The starting design is a 91-residue minibinder that lays its second helix, and the loop leading into it, against a mostly helical patch of its target, a tail assembly protein. The structures and binding effects described here all come from computation, and none has been measured.

Target sequence: MEITVGKKTYGLVFGFDFLKYANKHRAIEMDGVGIGAGSMTKIEAGSAFKDPEVLLFILKCATSTEKTKPSNEELEKFIEEAIVNGTYIGFYDEVVAEIKKDAVLQQAIAGNQVIEAVTKAK

Starting design: GMSKEEAVELLESLAKQLKALIKAVVGKRFSAFKKAAYYYYMAQHFIENIESSDKEYDADKLNRLIAKVEAAIAELAEKYPEYYEALKEAR

Predicted complex (target, then binder):
């Protein structure tokens, strides 16, 4: 899966590299997600609401292996354009589908499900 | 408390106002945009949950969401005059 941000095209990388970045940075704060919740659980919970801050973090994790990474400002504009163009929900669903296909990320979510069951939105 | 139909109607009214705010600030002020978009999609999610379930909705959770949405709309309208004009058109 690829995205174009500004003039550069980025391949989105999932798996261990995604997970390493997500765990290292823990940039998402969410009310109603239990203490000790991992970043993957916060990603799962926020993506249910199409939370734009959660999508921003997902894209940062997925581009974390790039030598020259997209800036926060560039990613913010990308997200805004997706909403204006009406592609936001479809794009978000595609990204979530890639996370659901990834065995490493699904194992990380499953390992935290006992802790997170009470805080899941659905 | 409100019926499911009344709760959905209220959330849809608030979502309409949030959508007008999103349109007003997209490409201009990302912090305002993301706050409006967050509550817009939270409201839509709450509506989906009400409509897809045979169970009663959590009234305390709904009331907290409404309070947060109304506070966010008021704050954004005060801070950014362009939002004020968008809200007039949505009402």
């Amino acid at each position: 899966m690829e995205i174009t941000v500004g003039k550069k095209t980025y391949g989105l990388v999932f798996g261990f590299d995604f997970l390493k970045y997500a765990n290292k940075h823990r940039a998402i704060e969410m009310d109603g997600v239990g203490i000790g919740a991992g970043s993957m659980t916060k990603i799962e919970a926020g993506s249910a609401f199409k939370d734009p801050e959660v999508l921003l973090f997902i894209l940062k994790c997925a581009t974390s292996t790039e030598k020259t990474k997209p800036s926060n400002e560039e990613l913010e504009k990308f997200i805004e354009e997706a909403i204006v163009n009406g592609t936001y929900i479809g794009f978000y669903d595609e990204v979530v589908a890639e996370i659901k296909k990834d065995a490493v990320l699904q194992q990380a979510i499953a390992g935290n499900q006992v802790i997170e069951a009470v805080t899941k939105a659905k | 408390g409100m019926s499911k139909e009344e709760a959905v109607e209220l959330l849809e009214s608030l979502a309409k106002q949030l959508k007008a705010l999103i349109k007003a600030v997209v490409g201009k002020r990302f912090s305002a945009f993301k706050k409006a978009a967050y509550y817009y999609y939270m409201a839509q999610h709450f509506i989906e949950n009400i409509e897809s379930s045979d169970k009663e909705y959590d009234a305390d959770k709904l009331n907290r969401l409404i309070a947060k949405v109304e506070a966010a709309i008021a704050e954004l309208a005060e801070k950014y005059p362009e939002y004020y004009e968008a809200l007039k058109e949505a009402r």

The binder's loop residue Val26 rests against target Glu80 and Val84. Along its second helix, Phe30 meets target Glu76 and Glu80, Phe33 meets target Glu80 and Ile83, Lys34 lies against target Pro52, and Tyr38 against target Asp51. Binder Tyr41 sits among target Lys50, Ile83, Tyr88 and Ile89, while Met42 and His45 share target Phe49. Every change is made to the binder, on the running best, which is initially the starting design.

In the first trial, introducing Val26Tyr, Gly27Tyr and His45Met is predicted to lower binding. The variant cannot be placed reliably, so its contacts are unknown. Gly27 lay just beside target Glu80, and a large ring there may crowd the site or restrict a loop that glycine kept flexible.

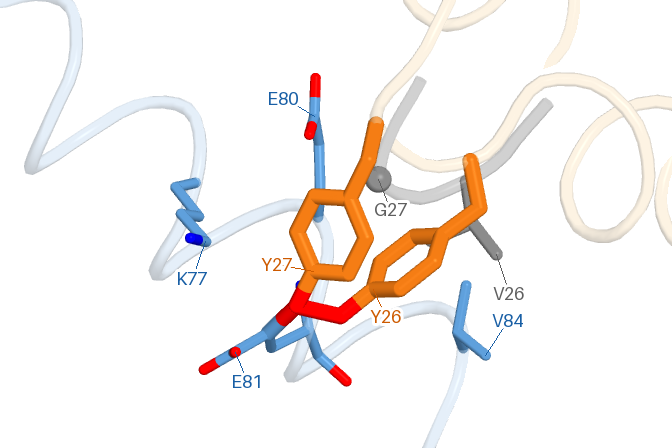
Val26Tyr and Gly27Tyr near target Glu80, Glu81 and Val84, with old side chains in gray, new ones in orange and target residues in blue. Dashes in these pictures mark polar contacts in a single prediction; the text goes by what most predictions agree on, which may be fewer bonds.

The Phe30Tyr, Met42Asp and Glu48Asp mutant should bind less avidly than the running best, and its position on the target is uncertain. Aspartate is a short, charged substitute for the methionine that covered target Phe49, and Tyr30 adds a hydroxyl that may lack a partner. Binder Glu48 had no lasting contact to lose.

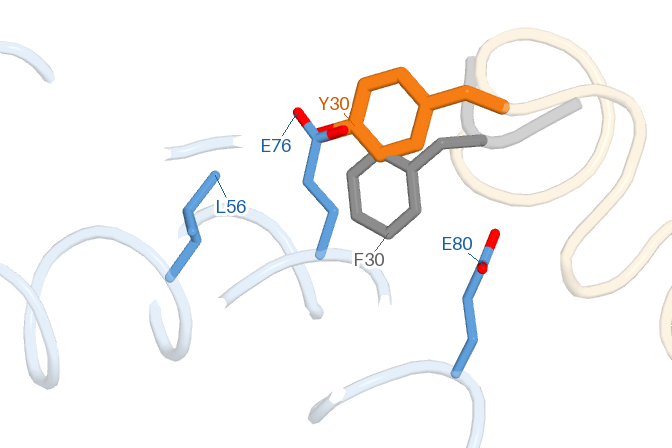
Phe30Tyr, overlaid on the earlier pose, with target Leu56, Glu76 and Glu80.

Under Ile22Tyr, Phe30Leu and Phe33Val, the modelled interface becomes weaker, with no dependable binding geometry. Two rings that lay against target Glu80 and its neighbours give way to smaller side chains, probably leaving less surface buried. Binder Ile22, which only grazed target Ile83, grows bulkier at the same time.

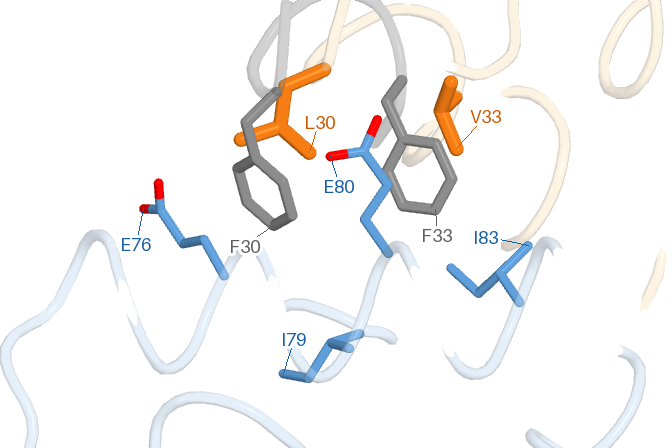
Phe30Leu and Phe33Val with target Glu76, Ile79, Glu80 and Ile83.

When Phe33His, Tyr38Arg and Tyr41Trp go into the binder, predicted affinity falls. Arginine could in principle pair with target Asp51, but no trustworthy arrangement emerges to show it. Histidine is a more polar neighbour for target Ile83, and tryptophan may be too large for the space Tyr41 filled.

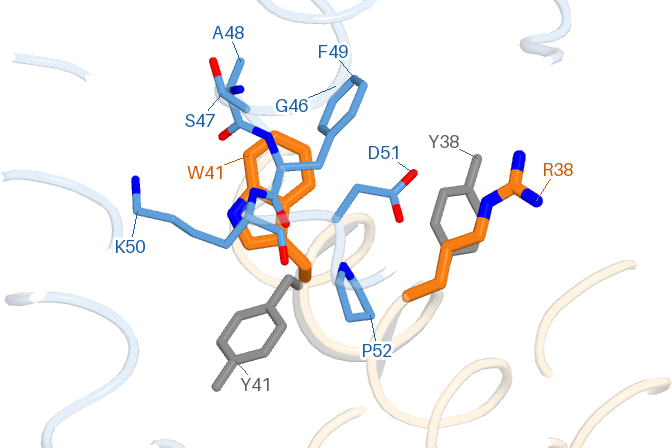
Tyr41Trp and Tyr38Arg, overlaid on the earlier pose, with target Phe49, Lys50, Asp51 and Pro52.

Introducing Val26Lys, Phe30Trp and Glu56Pro is expected to raise binding greatly. Binder Lys26 keeps the contact with target Val84 and, in place of touching Glu80, forms a salt bridge with Glu81. Binder Trp30 retains target Glu76 and Glu80, extends to Pro52, Leu56 and Ile79, and hydrogen bonds to Glu53. Binder Pro56 is in a loop off the interface. A larger ring over hydrophobic residues and a positive charge beside acidic ones both plausibly help, though their shares cannot be separated. All three changes enter the running best, in which binder Lys34 forms a salt bridge with target Glu53.

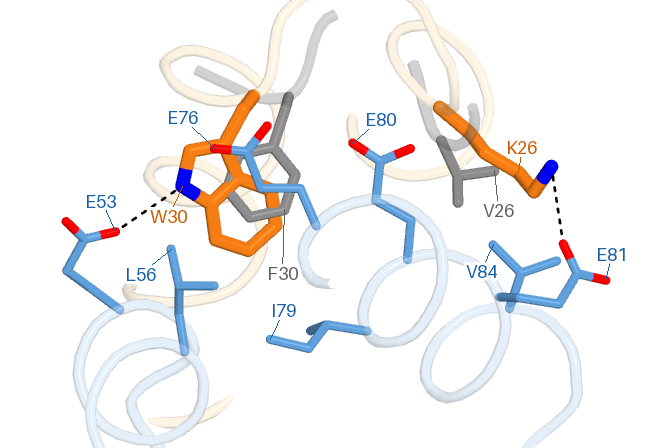
Phe30Trp and Val26Lys with target Glu53, Leu56, Glu76, Ile79, Glu80, Glu81 and Val84.

The Trp30Phe, Lys34Arg and Glu75Lys mutant should bind far less avidly than the running best, and it finds no clear placement. Phenylalanine lacks both the breadth of tryptophan and the ring NH that can bond to target Glu53. Arg34 preserves the charge facing that glutamate but alters its shape, while binder Glu75 made no persistent contact.

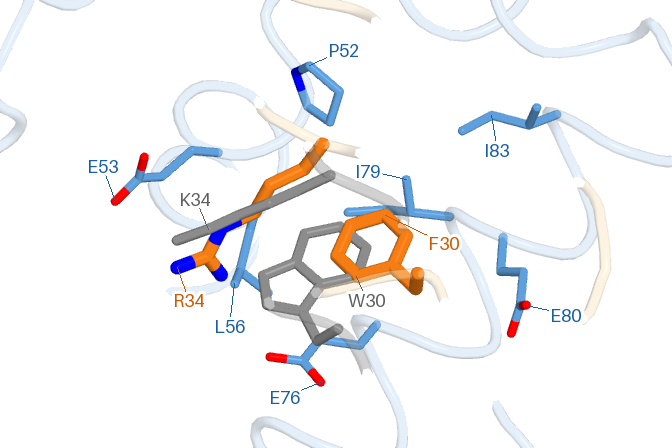
Trp30Phe and Lys34Arg with target Pro52, Glu53, Leu56, Glu76 and Ile79.

Under Lys34Trp, Ala37Leu and Tyr38Ala, the computed interface becomes much weaker and its geometry is unresolved. The binder gives up the charge paired with target Glu53 and the ring lying against target Asp51. Leucine may also crowd target Pro52 and Ile83, which Ala37 only brushed.

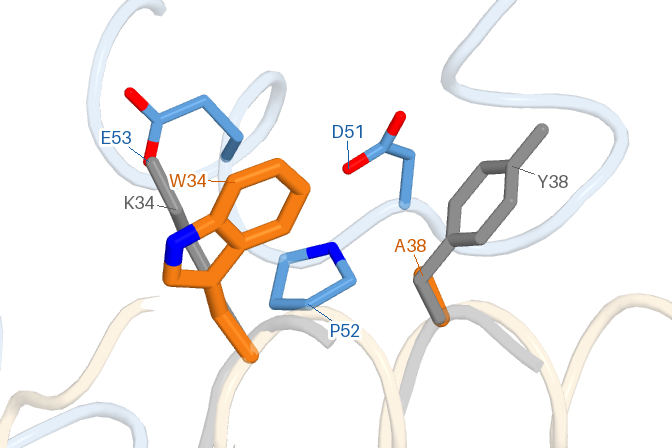
Lys34Trp and Tyr38Ala, overlaid on the earlier pose, with target Asp51, Pro52 and Glu53.

With Lys34Arg, Tyr38Glu and Tyr41Glu in the binder, predicted affinity falls sharply. No reliable complex results, but the old contacts suggest why. Binder Glu38 would face the like charge of target Asp51, and Glu41 would bring a carboxylate to the hydrophobic group of target Ile83, Tyr88 and Ile89.

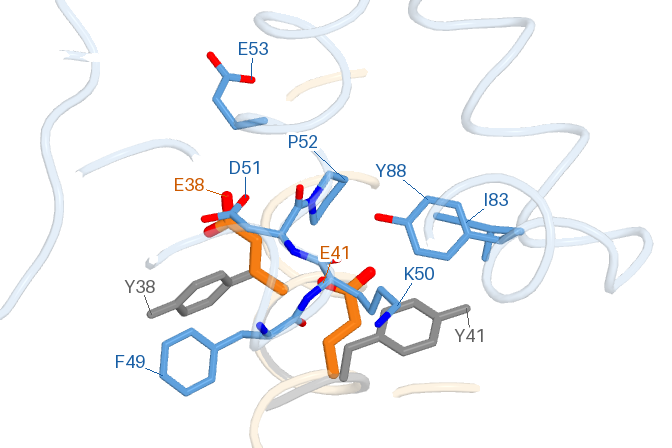
Tyr41Glu and Tyr38Glu, overlaid on the earlier pose, with target Lys50, Asp51, Ile83 and Tyr88.

Introducing Ile22Glu, Tyr38Arg and Met42Ile is predicted to lower binding substantially, leaving the docking in doubt. Arginine again replaces the ring beside target Asp51, and branched isoleucine may follow target Phe49 less easily than flexible methionine. Binder Glu22 puts a charge near target Ile83 and Val84 and could also disturb the binder's own fold.

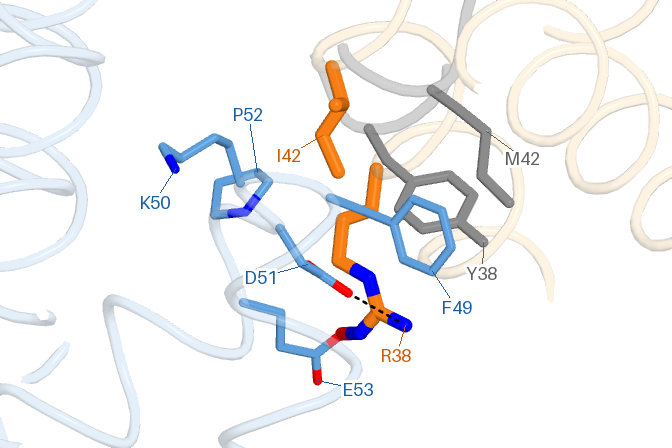
Tyr38Arg and Met42Ile with target Phe49, Asp51 and Glu53.

The Phe33Pro, Lys34Leu and Lys68Glu mutant should bind much less avidly than the running best, and it cannot be positioned with any certainty. Proline removes the ring against target Glu80 and Ile83 and is likely to distort the binding helix. The other changes remove the partners in two salt bridges, Lys34 for target Glu53 and, on the binder's third helix, Lys68 for target Asp31.

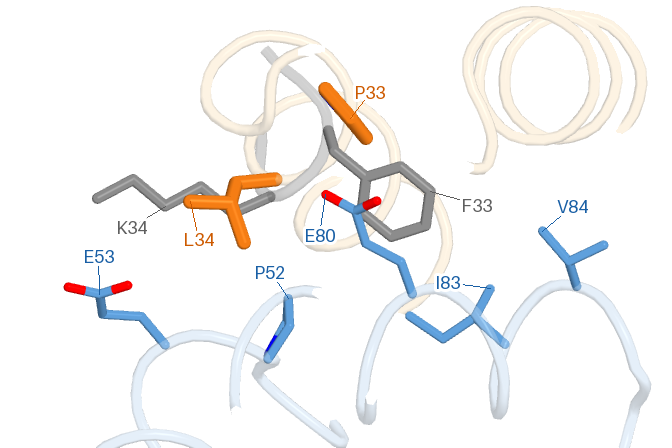
Lys34Leu and Phe33Pro, overlaid on the earlier pose, with target Glu53, Glu80 and Ile83.

Under Gly27Glu, Lys34Met and Lys68Asp, the modelled interface becomes far weaker, again without a settled arrangement. The same two lysines are gone, this time with no proline added to the helix. Binder Gly27 also made a backbone hydrogen bond to target Glu80, and a glutamate in its place would probably be repelled.

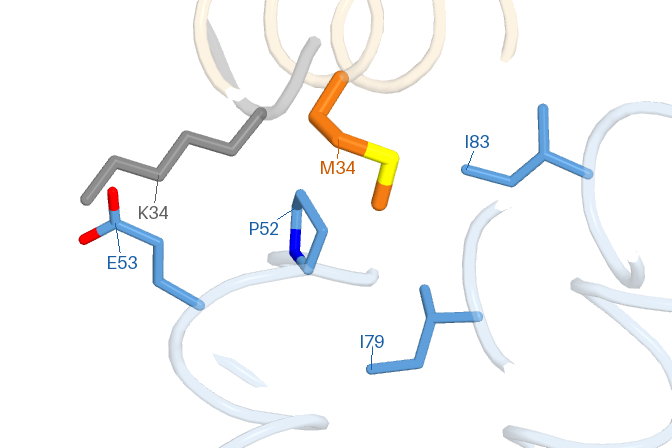
Lys34Met with target Pro52, Glu53, Ile79 and Ile83.

When the binder receives Trp30Phe, Tyr38Asn and Met42Phe, expected affinity drops steeply and the binding mode is unclear. Smaller side chains replace the rings that covered target Leu56, Ile79 and Asp51. Any stacking of binder Phe42 on target Phe49 appears not to compensate. Both reversals of Trp30 have now fared badly, though neither is made alone.

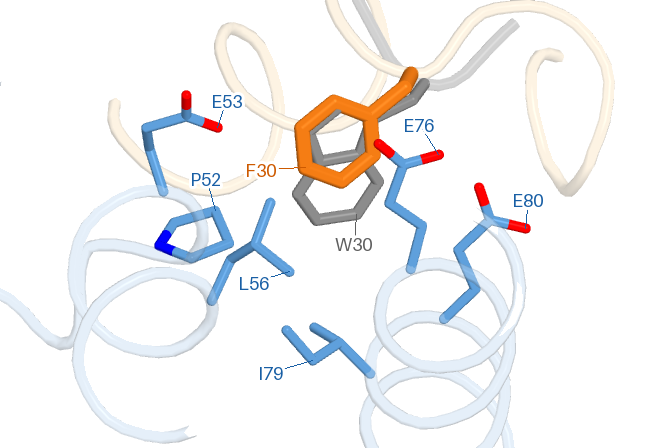
Trp30Phe, overlaid on the earlier pose, with target Pro52, Glu53, Leu56 and Ile79.

Introducing Ala32Asp, Met42Lys and Asp54Pro is predicted to raise binding. Binder Lys42 lies against target Phe49 as methionine did, a contact suited to its long carbon chain and possibly to a cation–π attraction. Binder Asp32 and Pro54 make no regular contact with the target. Elsewhere, binder Tyr38 now reaches target Phe49, and Lys26 settles against target Glu80 and Glu81. These contacts do not reveal which change is responsible, and all three are carried forward.

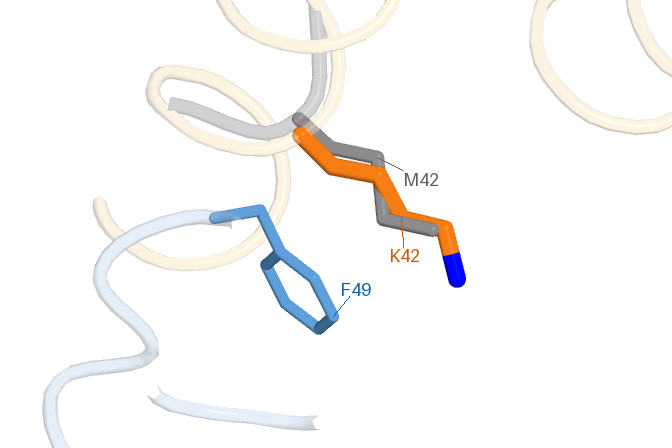
Met42Lys with target Phe49.

The Lys34Met, Tyr41Phe and His45Asn mutant should bind far less avidly than the running best. Binder Met34 touches target Pro52 and Glu53 but cannot form the salt bridge. Binder Asn45 still meets target Phe49, yet loses the contact with Ala48 and the hydrogen bond that histidine made to its backbone. Binder Phe41 keeps all of the tyrosine's neighbours and adds target Pro52, so the lost polar bonds are the likelier cost. Binder Lys26 also loosens against target Glu80 and Glu81, and Trp30 leaves target Pro52.

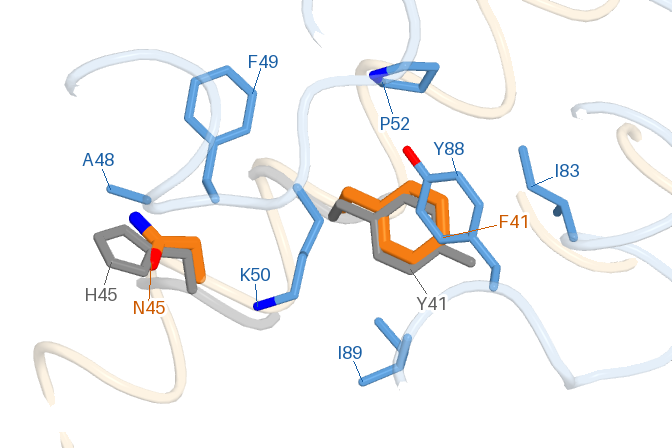
Tyr41Phe and His45Asn with target Ala48, Phe49, Lys50, Pro52 and Ile83.

Under Lys26Ser, Ala37Val and Lys42Arg, the computed interface becomes much weaker. Serine only skims target Glu80 and Val84, and the salt bridge to Glu81 disappears. Binder Arg42 stays on target Phe49, Val37 presses more fully on target Pro52 and Ile83, and Lys34 also reaches Pro52. However, binder Tyr41 loses target Ile83, Tyr38 loses target Phe49, and His45 loses its hydrogen bond to target Ala48. The extra bulk at position 37 may be holding the helix away.

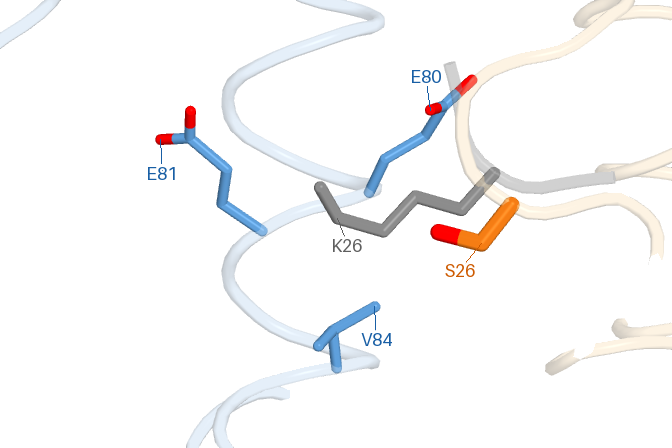
Lys26Ser with target Glu80, Glu81 and Val84.

When Phe33Val, Ala37Glu and Tyr41Phe go into the binder, predicted affinity falls markedly, and no credible docking remains. Valine offers target Ile83 less cover than the ring did, and glutamate brings bulk and charge close to target Pro52 and Ile83. Phe41 held its contacts earlier, making it the less likely cause.

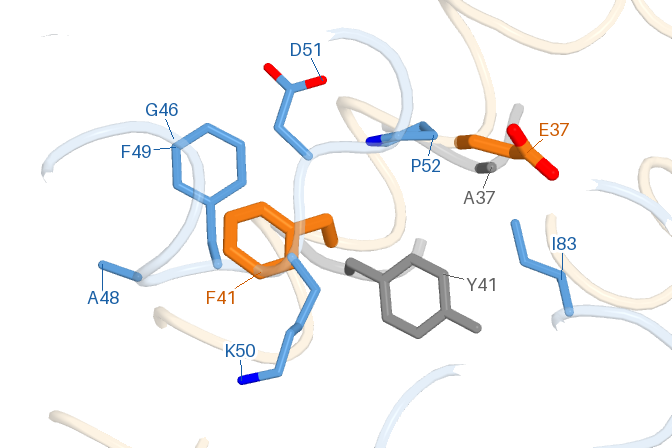
Tyr41Phe and Ala37Glu, overlaid on the earlier pose, with target Lys50, Asp51, Pro52 and Ile83.

Introducing Lys16Arg, Lys26Tyr and His45Tyr is expected to raise binding. Binder Tyr26 gives up the salt bridge but still covers target Glu80, Glu81 and Val84. Binder Tyr45 likewise loses histidine's hydrogen bond while staying against target Ala48 and Phe49. Binder Phe33 gains target Val84, and Arg16 stays off the interface. Broad rings seem able to stand in for these polar bonds, and all three changes join the running best. Tyr26 also appeared in the first trial, so that loss probably reflects its companion changes or the earlier background.

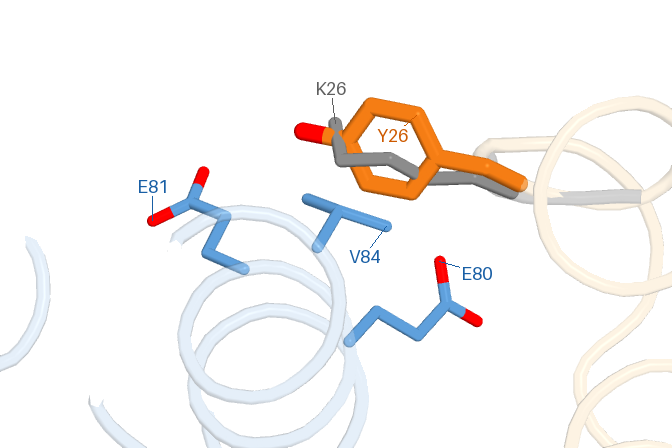
Lys26Tyr with target Glu80, Glu81 and Val84.

The Tyr26Gln, Ala37Met and Tyr41Lys mutant should bind far less avidly than the running best, and its contacts cannot be assigned. It removes the rings over target Val84 and Ile89 and enlarges position 37 once more. Binder Lys41 would also put a positive charge near target Lys50.

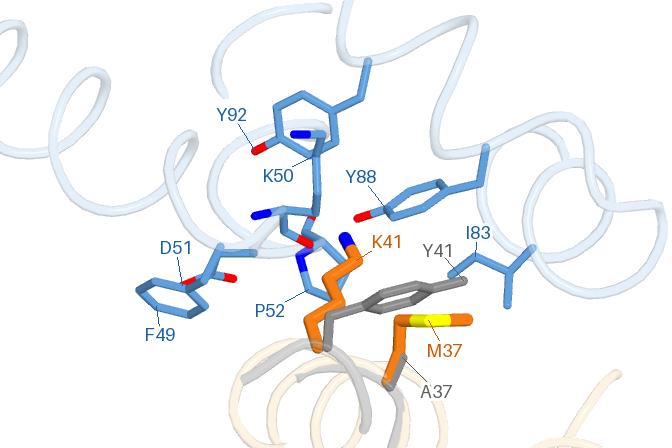
Tyr41Lys and Ala37Met, overlaid on the earlier pose, with target Lys50, Pro52, Ile83 and Tyr88.

The best design overall is the one produced by Lys16Arg, Lys26Tyr and His45Tyr. Relative to the start it carries Lys16Arg, Val26Tyr, Phe30Trp, Ala32Asp, Met42Lys, His45Tyr, Asp54Pro and Glu56Pro. It is predicted to bind far better, with a confidently modelled interface.

Final design: GMSKEEAVELLESLARQLKALIKAVYGKRWSDFKKAAYYYYKAQYFIENIESSPKPYDADKLNRLIAKVEAAIAELAEKYPEYYEALKEAR

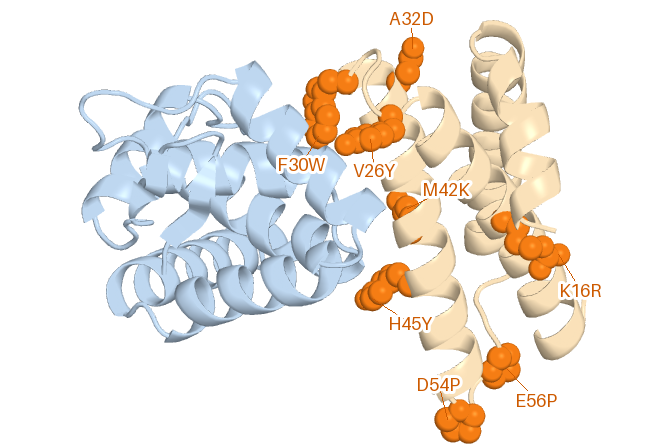
The final complex, with the target in pale blue, the binder in pale orange and side chains that differ from the start as orange spheres.

For this target, the predictions favor a row of aromatic side chains along one helix and its preceding loop, although changes always came in threes and each preference is an inference. Binder position 30 suits tryptophan, which ends up against target Leu56, Glu76, Ile79 and Glu80. Phe33 covers target Glu80, Ile83 and Val84, Tyr38 covers target Phe49 and Asp51, and Tyr41 sits among target Lys50, Ile83, Tyr88 and Ile89. Position 26 favors tyrosine or lysine, large enough to reach target Glu81 and Val84. Around target Phe49, lysine or methionine suits position 42, and tyrosine or histidine suits position 45. Lys34 supplies the salt bridge to target Glu53, and Gly27 a backbone hydrogen bond to target Glu80.

The predictions argue against shrinking the aromatic residues or replacing them with charged ones, adding acids opposite the target's acidic residues, and putting proline in the binding helix. They also favor keeping Gly27 and Ala37 small and leaving Lys34 in place, since every variant that altered any of these is computed to bind less well.